# Mutating a nanobody against a bacterial UPF0033 protein

The starting design is a 121-residue nanobody, and its target is a bacterial UPF0033 domain-containing protein.

Target sequence: MADSTADTHLQTLDARGLHCPLPLLRTKLKLAGMSAGEQLEVLASDAGAWGDIPAYLALSDHALVSREETPEGDYRFVIKALCEEDPS

Starting nanobody: QVQLQESGGGLVQPGGSLRLSCAASGRLSSIYADSWFRQAPGKEREFVATAFSDIPHVFYADSVQGRFTVSRDNAKNTVYLQMNSLKPEDTAVYYCAIFDLLEPEEEYEYWGQGTQVTVSS

This is the structural model for those sequences.
Amino acid sequence: MADSTADTHLQTLDARGLHCPLPLLRTKLKLAGMSAGEQLEVLASDAGAWGDIPAYLALSDHALVSREETPEGDYRFVIKALCEEDPS
Amino acid sequence: QVQLQESGGGLVQPGGSLRLSCAASGRLSSIYADSWFRQAPGKEREFVATAFSDIPHVFYADSVQGRFTVSRDNAKNTVYLQMNSLKPEDTAVYYCAIFDLLEPEEEYEYWGQGTQVTVSS
């Protein structure tokens, strides 16, 4: 049986080793090129990213699916890209 | 290519205010980030604030949140850093930077030369 209902396009952005503002900047850039419903995993190590990425997402049309600290002490975010509403 | 010119630094007493300016010349893409950084003597460069060209919200370092405000005059292609309630710990050289996000194979970071801010009695 194929898992056809899990048609999500998970991509990974590895921003570990980058310092503020680069993890946020790279996350924003990557999401801008993604289609609605696709998912992005972001890996970061800078302590500022823990708060900054969710704060940016709260202001965007994108959704934070999960935020966790890995066993290695890095941070992992899963983000669902949404289309921007255009009331034109 | 983008050139940045900072101004507005100076000597101020604790509790005082300064407004820094960063005037950009040259061609900017439609998607870029304006950022302020600072570096105190003997310390690593520290992030202060960043504003994106396509989002009205500004991200601030915890150490300056509530005291510093970024604004932009699009007609002059200039970004400002309003610094209020200044403390001796804010003493540093302040740099503006622009990150142009549409041309990844060319230089995408542009930096000013810095302007000195000194907070002391």

All structures and binding effects here come from computation, and none has been measured. Residues are numbered sequentially along each chain, without an antibody numbering scheme.

The nanobody sits against a target loop and two helices. Framework residues F37 and F47 join T50 of CDR2 around the target's loop residue P21. Also in CDR2, F52 lies across target L24, L25 and K28, D54 forms a salt bridge with K28, I55 meets Y56, and F59 meets L24. From CDR3, F99 and L101 cover target L25, with L101 extending to L29.

Each round mutates the parent, meaning the best design so far.

## Round 1: A33S

Before A33S goes on an order sheet, is it predicted to hurt binding? No, it's essentially neutral, and the parent stays. In CDR1, alanine grazes target L25, while serine grazes P21 instead. Neither small side chain seems to contribute much.

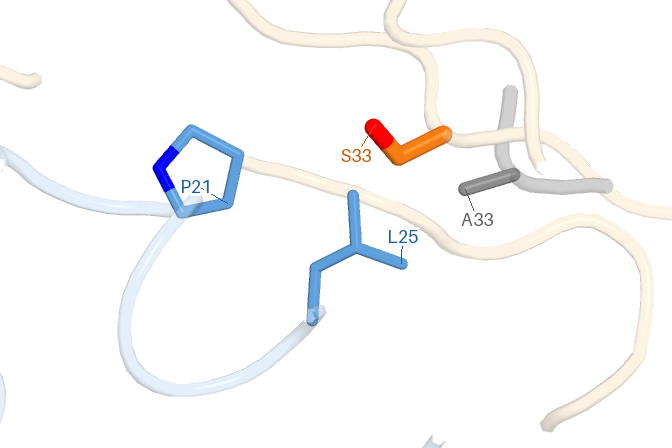
A33S beside target P21 and L25, with the old side chain gray, the new one orange and target residues blue. Only one of the repeated predictions is pictured each time, with dashes for its possible hydrogen bonds; some don't hold up in repeat predictions, and the text doesn't count them.

## Round 2: T50S

How does T50S affect predicted binding? It is about unaltered, so we keep the parent. Serine rests on target P21 as threonine does, suggesting that the methyl group is dispensable. Elsewhere, binder E107 picks up a salt bridge to target R26, with no net benefit.

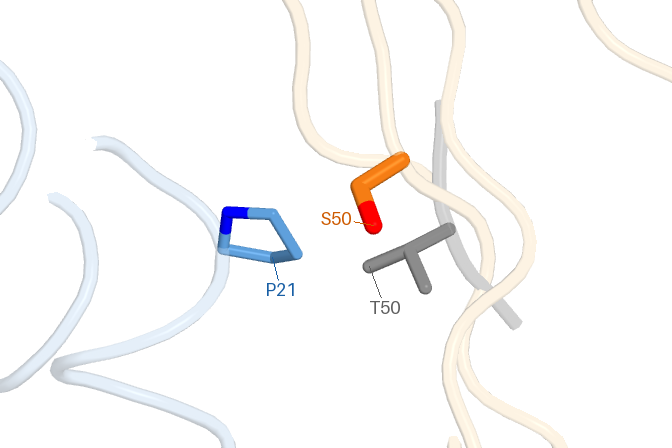
T50S beside target P21.

## Round 3: D54S

Is the target expected to be held less tightly after D54S? Yes, less tightly, and we drop it. The parent's aspartate pairs with the positive charge of target K28, whereas the variant has no reliable docking position. Serine is shorter and uncharged, so the missing salt bridge is the likely cause.

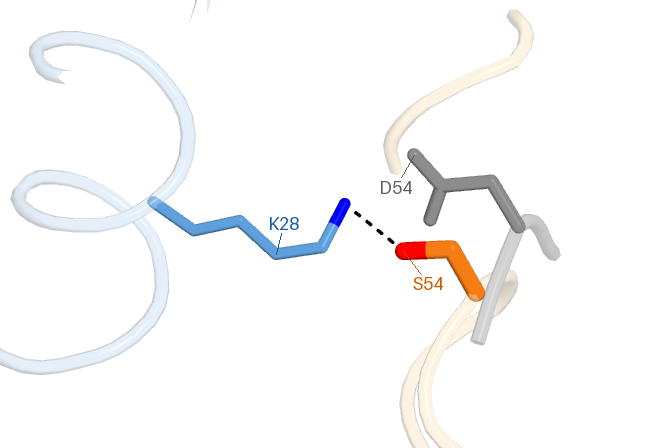
D54S beside target K28.

## Round 4: Y108K

Is predicted binding stronger or weaker with Y108K? Neither: it is about equal, and the parent stands. This CDR3 tyrosine only brushes target R26, and lysine finds no lasting partner, so there seems little to lose. The bridge from binder E107 to R26 appears again.

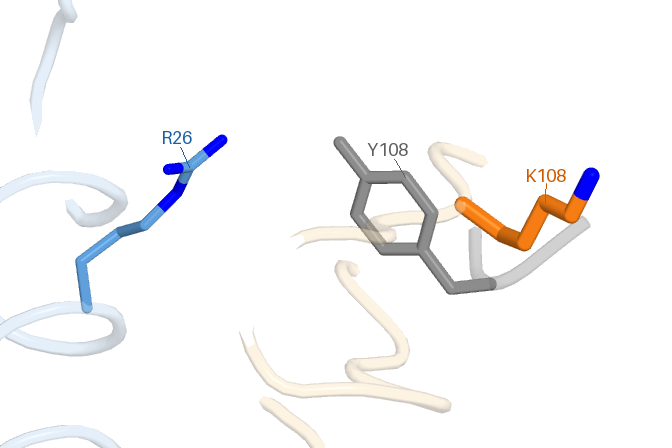
Y108K beside target R26.

## Round 5: F99Y

Does predicted binding survive F99Y intact? Yes, and it improves, making this the new parent. Tyrosine keeps the CDR3 ring on target L25 and also reaches L22, so broader coverage of these leucines may explain the gain. Binder E107 bridges to R26 too, but it also does that in the neutral rounds.

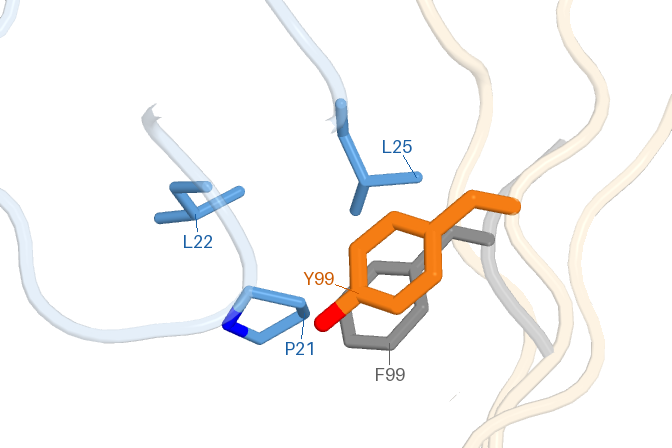
F99Y beside target P21, L22 and L25.

## Round 6: T50F+D54W+E106S

Would ordering T50F+D54W+E106S cost us predicted binding? Yes, it suffers badly, and the parent stays. No dependable complex emerges. Large rings replace both the threonine on target P21 and the aspartate paired with K28, while binder E106 has no stable contact to give up. Losing D54 is a plausible cause given round 3, though crowding at P21 could contribute.

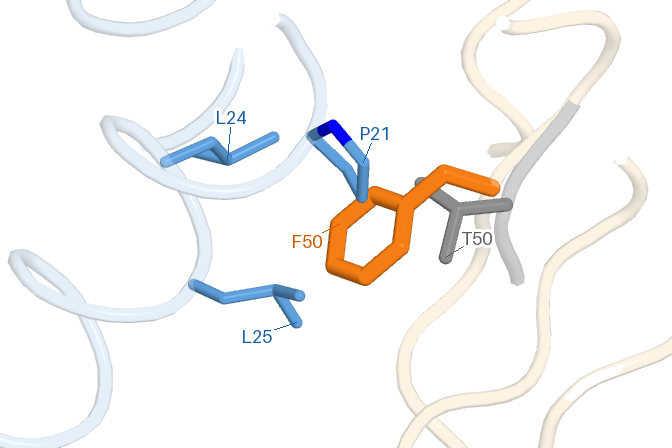
T50F near target P21, L24 and L25, with the variant overlaid on the parent's pose.

## Round 7: F59W

What does F59W do to predicted binding? It improves it, and we carry the mutation forward. The CDR2 phenylalanine lies against target L24, D52 and Y56. Tryptophan keeps those, adds target L59 and hydrogen-bonds to the backbone of D52. Its larger ring and its NH donor, which phenylalanine lacks, probably both suit this site between the helices.

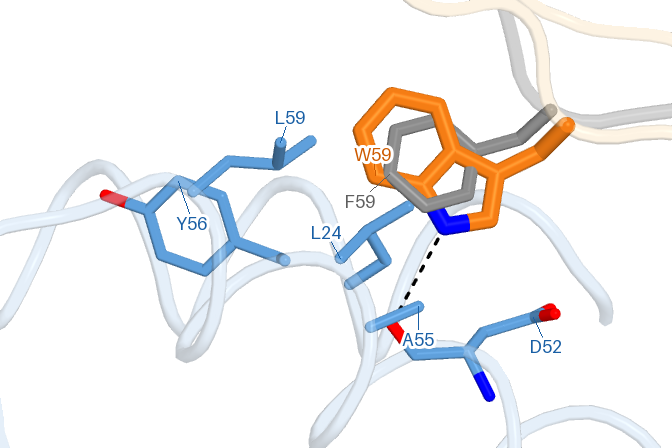
F59W among target L24, D52, A55, Y56 and L59.

## Round 8: I31Y

Will the modelled grip loosen after I31Y? No, it tightens, giving a new parent. In CDR1, isoleucine scarcely reaches target K28, but tyrosine lies against it and forms a hydrogen bond. A ring with a hydroxyl is a natural partner for lysine's greasy stem and polar tip.

CDR3 may share in the gain: P104 now meets target L29, Y108 meets P21, and E106 makes a backbone hydrogen bond with R26.

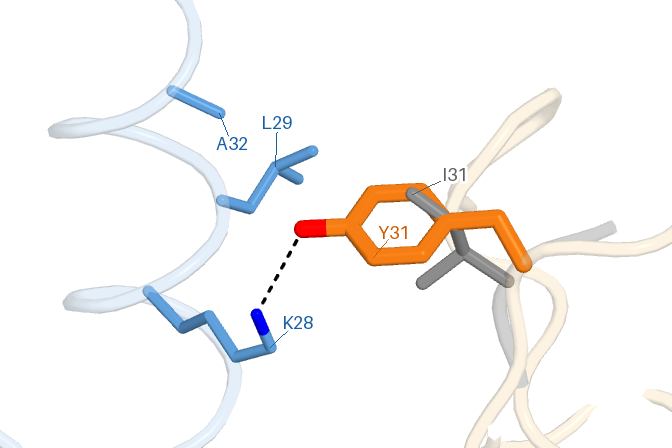
I31Y beside target K28, L29 and A32.

## Round 9: A33V+I55F+W59F

Which word fits the predicted binding of A33V+I55F+W59F, stronger or weaker? Weaker, so the parent stands. Binder V33 stays on target L25, and F55 adds target L59 to its Y56 contact. Binder F59, however, trades target L59 for A55 and loses the hydrogen bond to D52. Binder Y31 also stops packing against K28. Undoing round 7 is a likely contributor, though the mutations are not separated here.

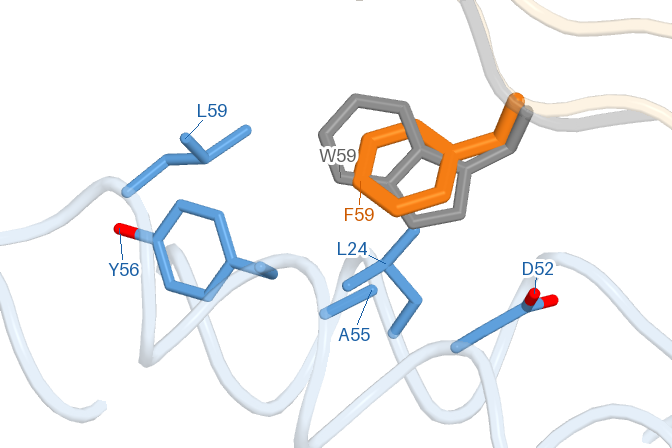
W59F among target L24, D52, A55, Y56 and L59.

## Round 10: D54M

Does binding come through D54M intact in the model? No, it weakens sharply, and we discard it. Methionine could lie along target K28 but cannot match its charge, and the nanobody has no convincing placement. As with serine, the missing acid seems to be the problem.

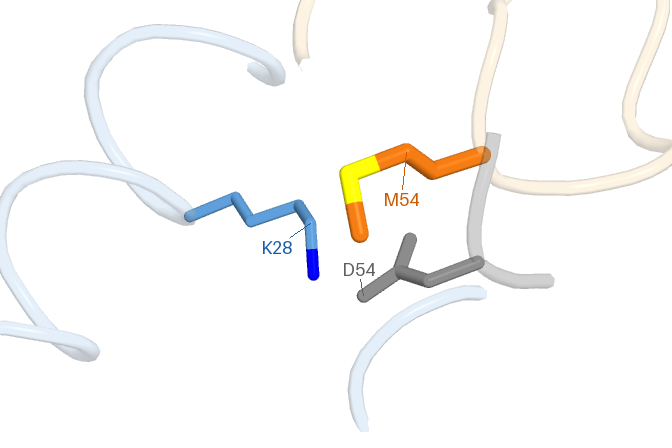
D54M beside target K28.

## Round 11: T50I

Is T50I expected to hurt binding if we order it? No, it's roughly neutral, so threonine stays. Isoleucine still sits on target P21. Binder Y99 and L101 gain packing on target L29, while Y108 loses L22. Position 50 appears to accept modest side chains, polar or not.

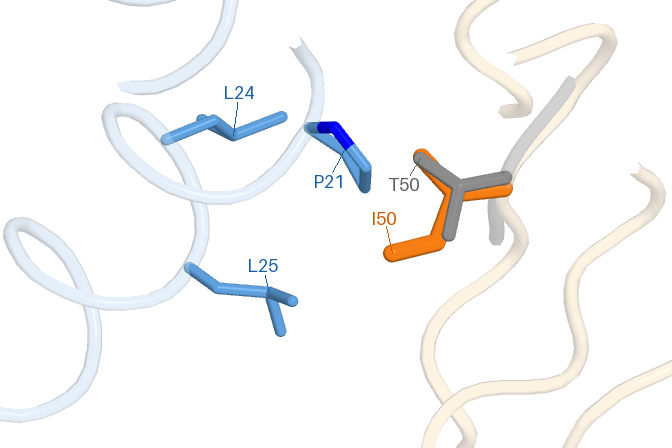
T50I near target P21, L24 and L25.

## Round 12: A33V+T50S+F52Y

How would you describe the predicted effect of A33V+T50S+F52Y? Strongly unfavourable, and the parent is kept. In the parent these positions cover target P21, L24, L25 and K28, but the variant cannot be placed with confidence.

T50S is neutral in round 2, and a design with A33V still docks in round 9. That casts suspicion on F52Y, whose hydroxyl may fit poorly among the target's leucines, but it is never tested alone.

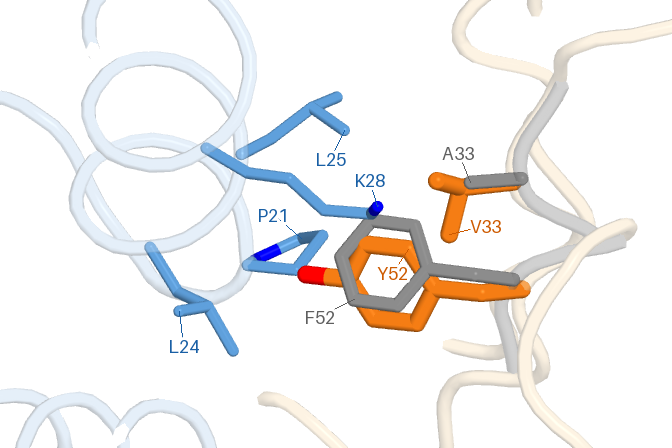
F52Y and A33V near target P21, L24, L25 and K28.

## Round 13: E107Y

Is the target predicted to be bound less tightly after E107Y? No, about equally tightly, and the parent stays. The CDR3 glutamate now only skims target L22 and R26. Tyrosine packs against both, reaches L25 and hydrogen-bonds to R26, while binder E105 gains a salt bridge to target K30. However, binder Y31 lets go of K28 and P104 leaves L29, so gains and losses may cancel.

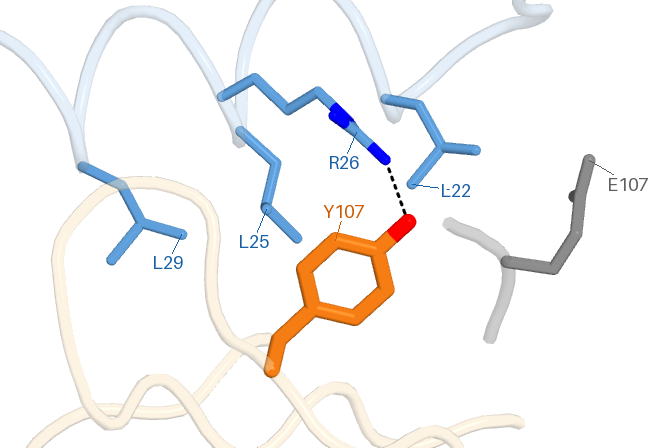
E107Y beside target L22, L25, R26 and L29, with the old binder overlaid on the new pose.

## Round 14: I55D

Does I55D make predicted binding stronger or weaker? Much weaker, so we drop it. Aspartate forms a salt bridge with target K28 but abandons isoleucine's contact with Y56. The hydrogen bonds from binder Y31 to K28 and from W59 to target D52 also disappear. With D54 already serving that lysine, another acid seems a poor trade for hydrophobic packing.

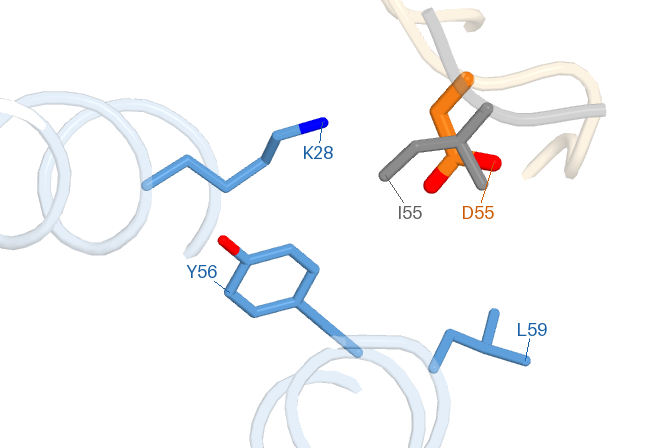
I55D near target K28, Y56 and L59.

## Round 15: L101Y

Is predicted binding preserved with L101Y? No, it falls steeply, and the parent stands. Leucine by now only lightly touches target L25 and L29, and tyrosine packs against both. Yet binder Y31 loses hold of K28, and E106 loses its backbone hydrogen bond with R26. The rigid ring may displace its neighbours, although the contacts don't fully explain so large a drop.

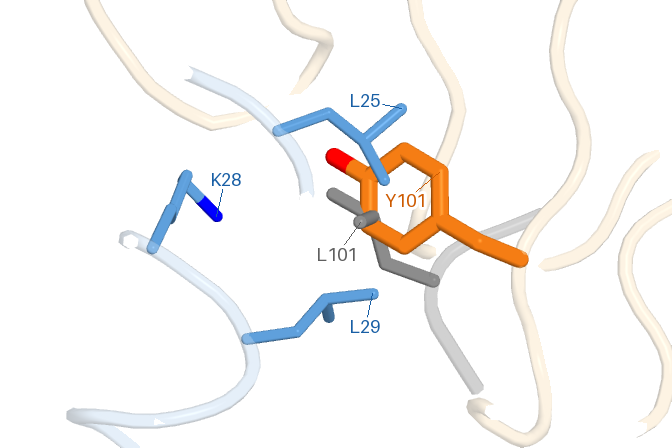
L101Y beside target L25, K28 and L29.

## Round 16: D54Y+L101K+Y108D

Before we order D54Y+L101K+Y108D, does the model say it harms binding? Yes, severely, so nothing is carried forward. No trustworthy pose is found. The mutations remove the acid facing target K28, put a charge near L25 and L29, and put another where binder Y108 now covers P21, L22 and L25. Any of these could be costly.

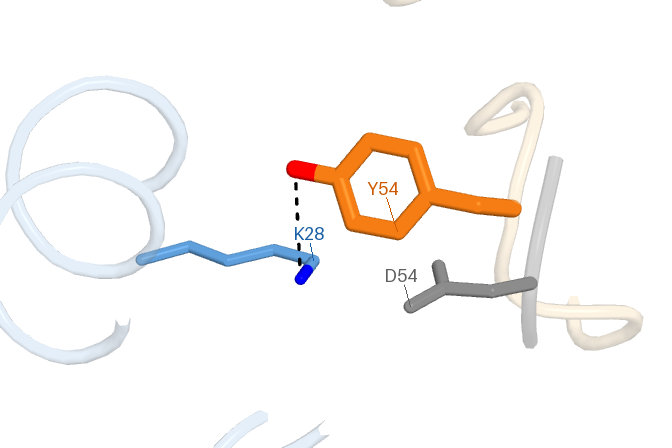
D54Y beside target K28.

## Round 17: I55L+W59H+P104L

What is the predicted effect of I55L+W59H+P104L? Binding suffers greatly, and we keep the parent. Binder L55 retains target Y56, while L104 touches A32 instead of L29. Histidine hydrogen-bonds to target D52 but leaves L24, Y56 and L59 for C20 and G48.

The whole nanobody shifts, taking framework F37 and F47 off target P21. Losing tryptophan's broad face could drive this, but the other mutations may share the blame.

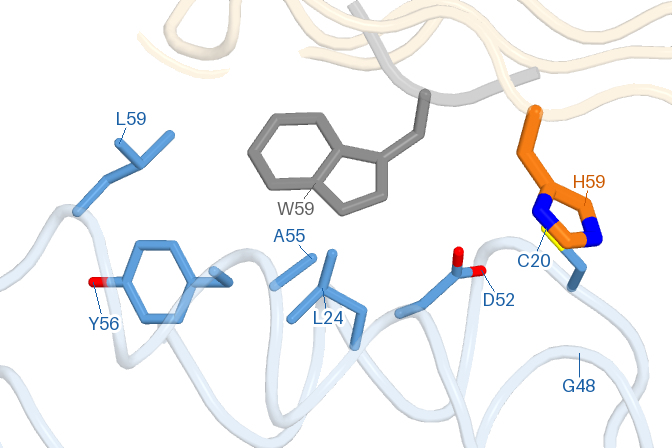
W59H among target C20, L24, G48, D52, A55, Y56 and L59.

## Round 18: L101M+Y108F+E109Q

Should we expect looser binding after L101M+Y108F+E109Q? No, tighter, and this becomes the parent. Where leucine makes glancing contact, methionine settles against target L25, K28 and L29. Binder F108 keeps tyrosine's contacts with P21, L22 and L25, and position 109 still has no steady partner. Binder Y31 loses its packing on K28 but keeps the hydrogen bond.

Methionine's flexible reach is an appealing explanation, though the credit belongs to the mutations as a set.

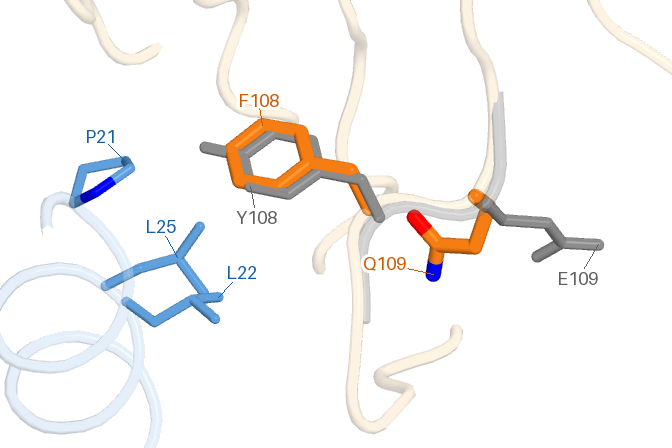
Y108F and E109Q, shown with target P21, L22 and L25.

## Round 19: M101V

Is the M101V variant predicted to bind more strongly or more weakly? Far more weakly, so methionine stays. Valine keeps only target L29, losing L25 and K28. Its short, branched side chain apparently cannot span this stretch of helix.

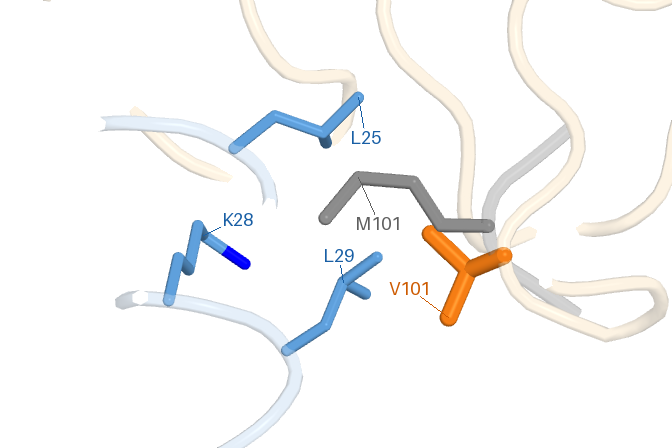
M101V beside target L25, K28 and L29.

## What this target wants

The best design is the parent from round 18, carrying I31Y+F59W+F99Y+L101M+Y108F+E109Q. Its interface is modelled with confidence, and it is predicted to bind far better than the starting nanobody.

Final nanobody: QVQLQESGGGLVQPGGSLRLSCAASGRLSSYYADSWFRQAPGKEREFVATAFSDIPHVWYADSVQGRFTVSRDNAKNTVYLQMNSLKPEDTAVYYCAIYDMLEPEEEFQYWGQGTQVTVSS

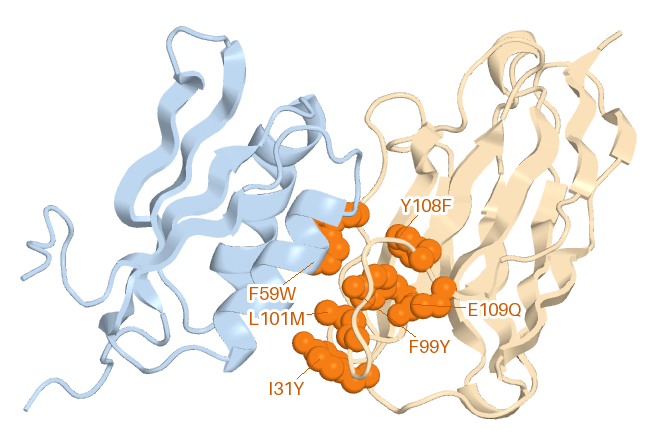
The final complex, with the target pale blue, the binder pale orange and side chains that differ from the start as orange spheres.

The predictions favor an acid at binder position 54 facing target K28, supported by a hydrogen bond from Y31. Every variant that replaces D54 fares worse and loses its reliable pose.

Around that salt bridge, they favor broad hydrophobic cover. Binder F37, F47 and a modest side chain at 50 sit around target P21, while F52, Y99 and F108 cover the neighbouring leucines. Position 101 seems to want a long, flexible, nonpolar side chain such as methionine. At the other helix, binder I55 meets target Y56, and W59 combines a large ring with a hydrogen bond to the backbone of target D52.

The predictions argue against removing D54, putting an acid at binder 55, shrinking W59, or using tyrosine or valine at 101, and they suggest caution with F52. They also discourage chasing a new contact at the expense of established ones, as the extra salt bridge of I55D shows.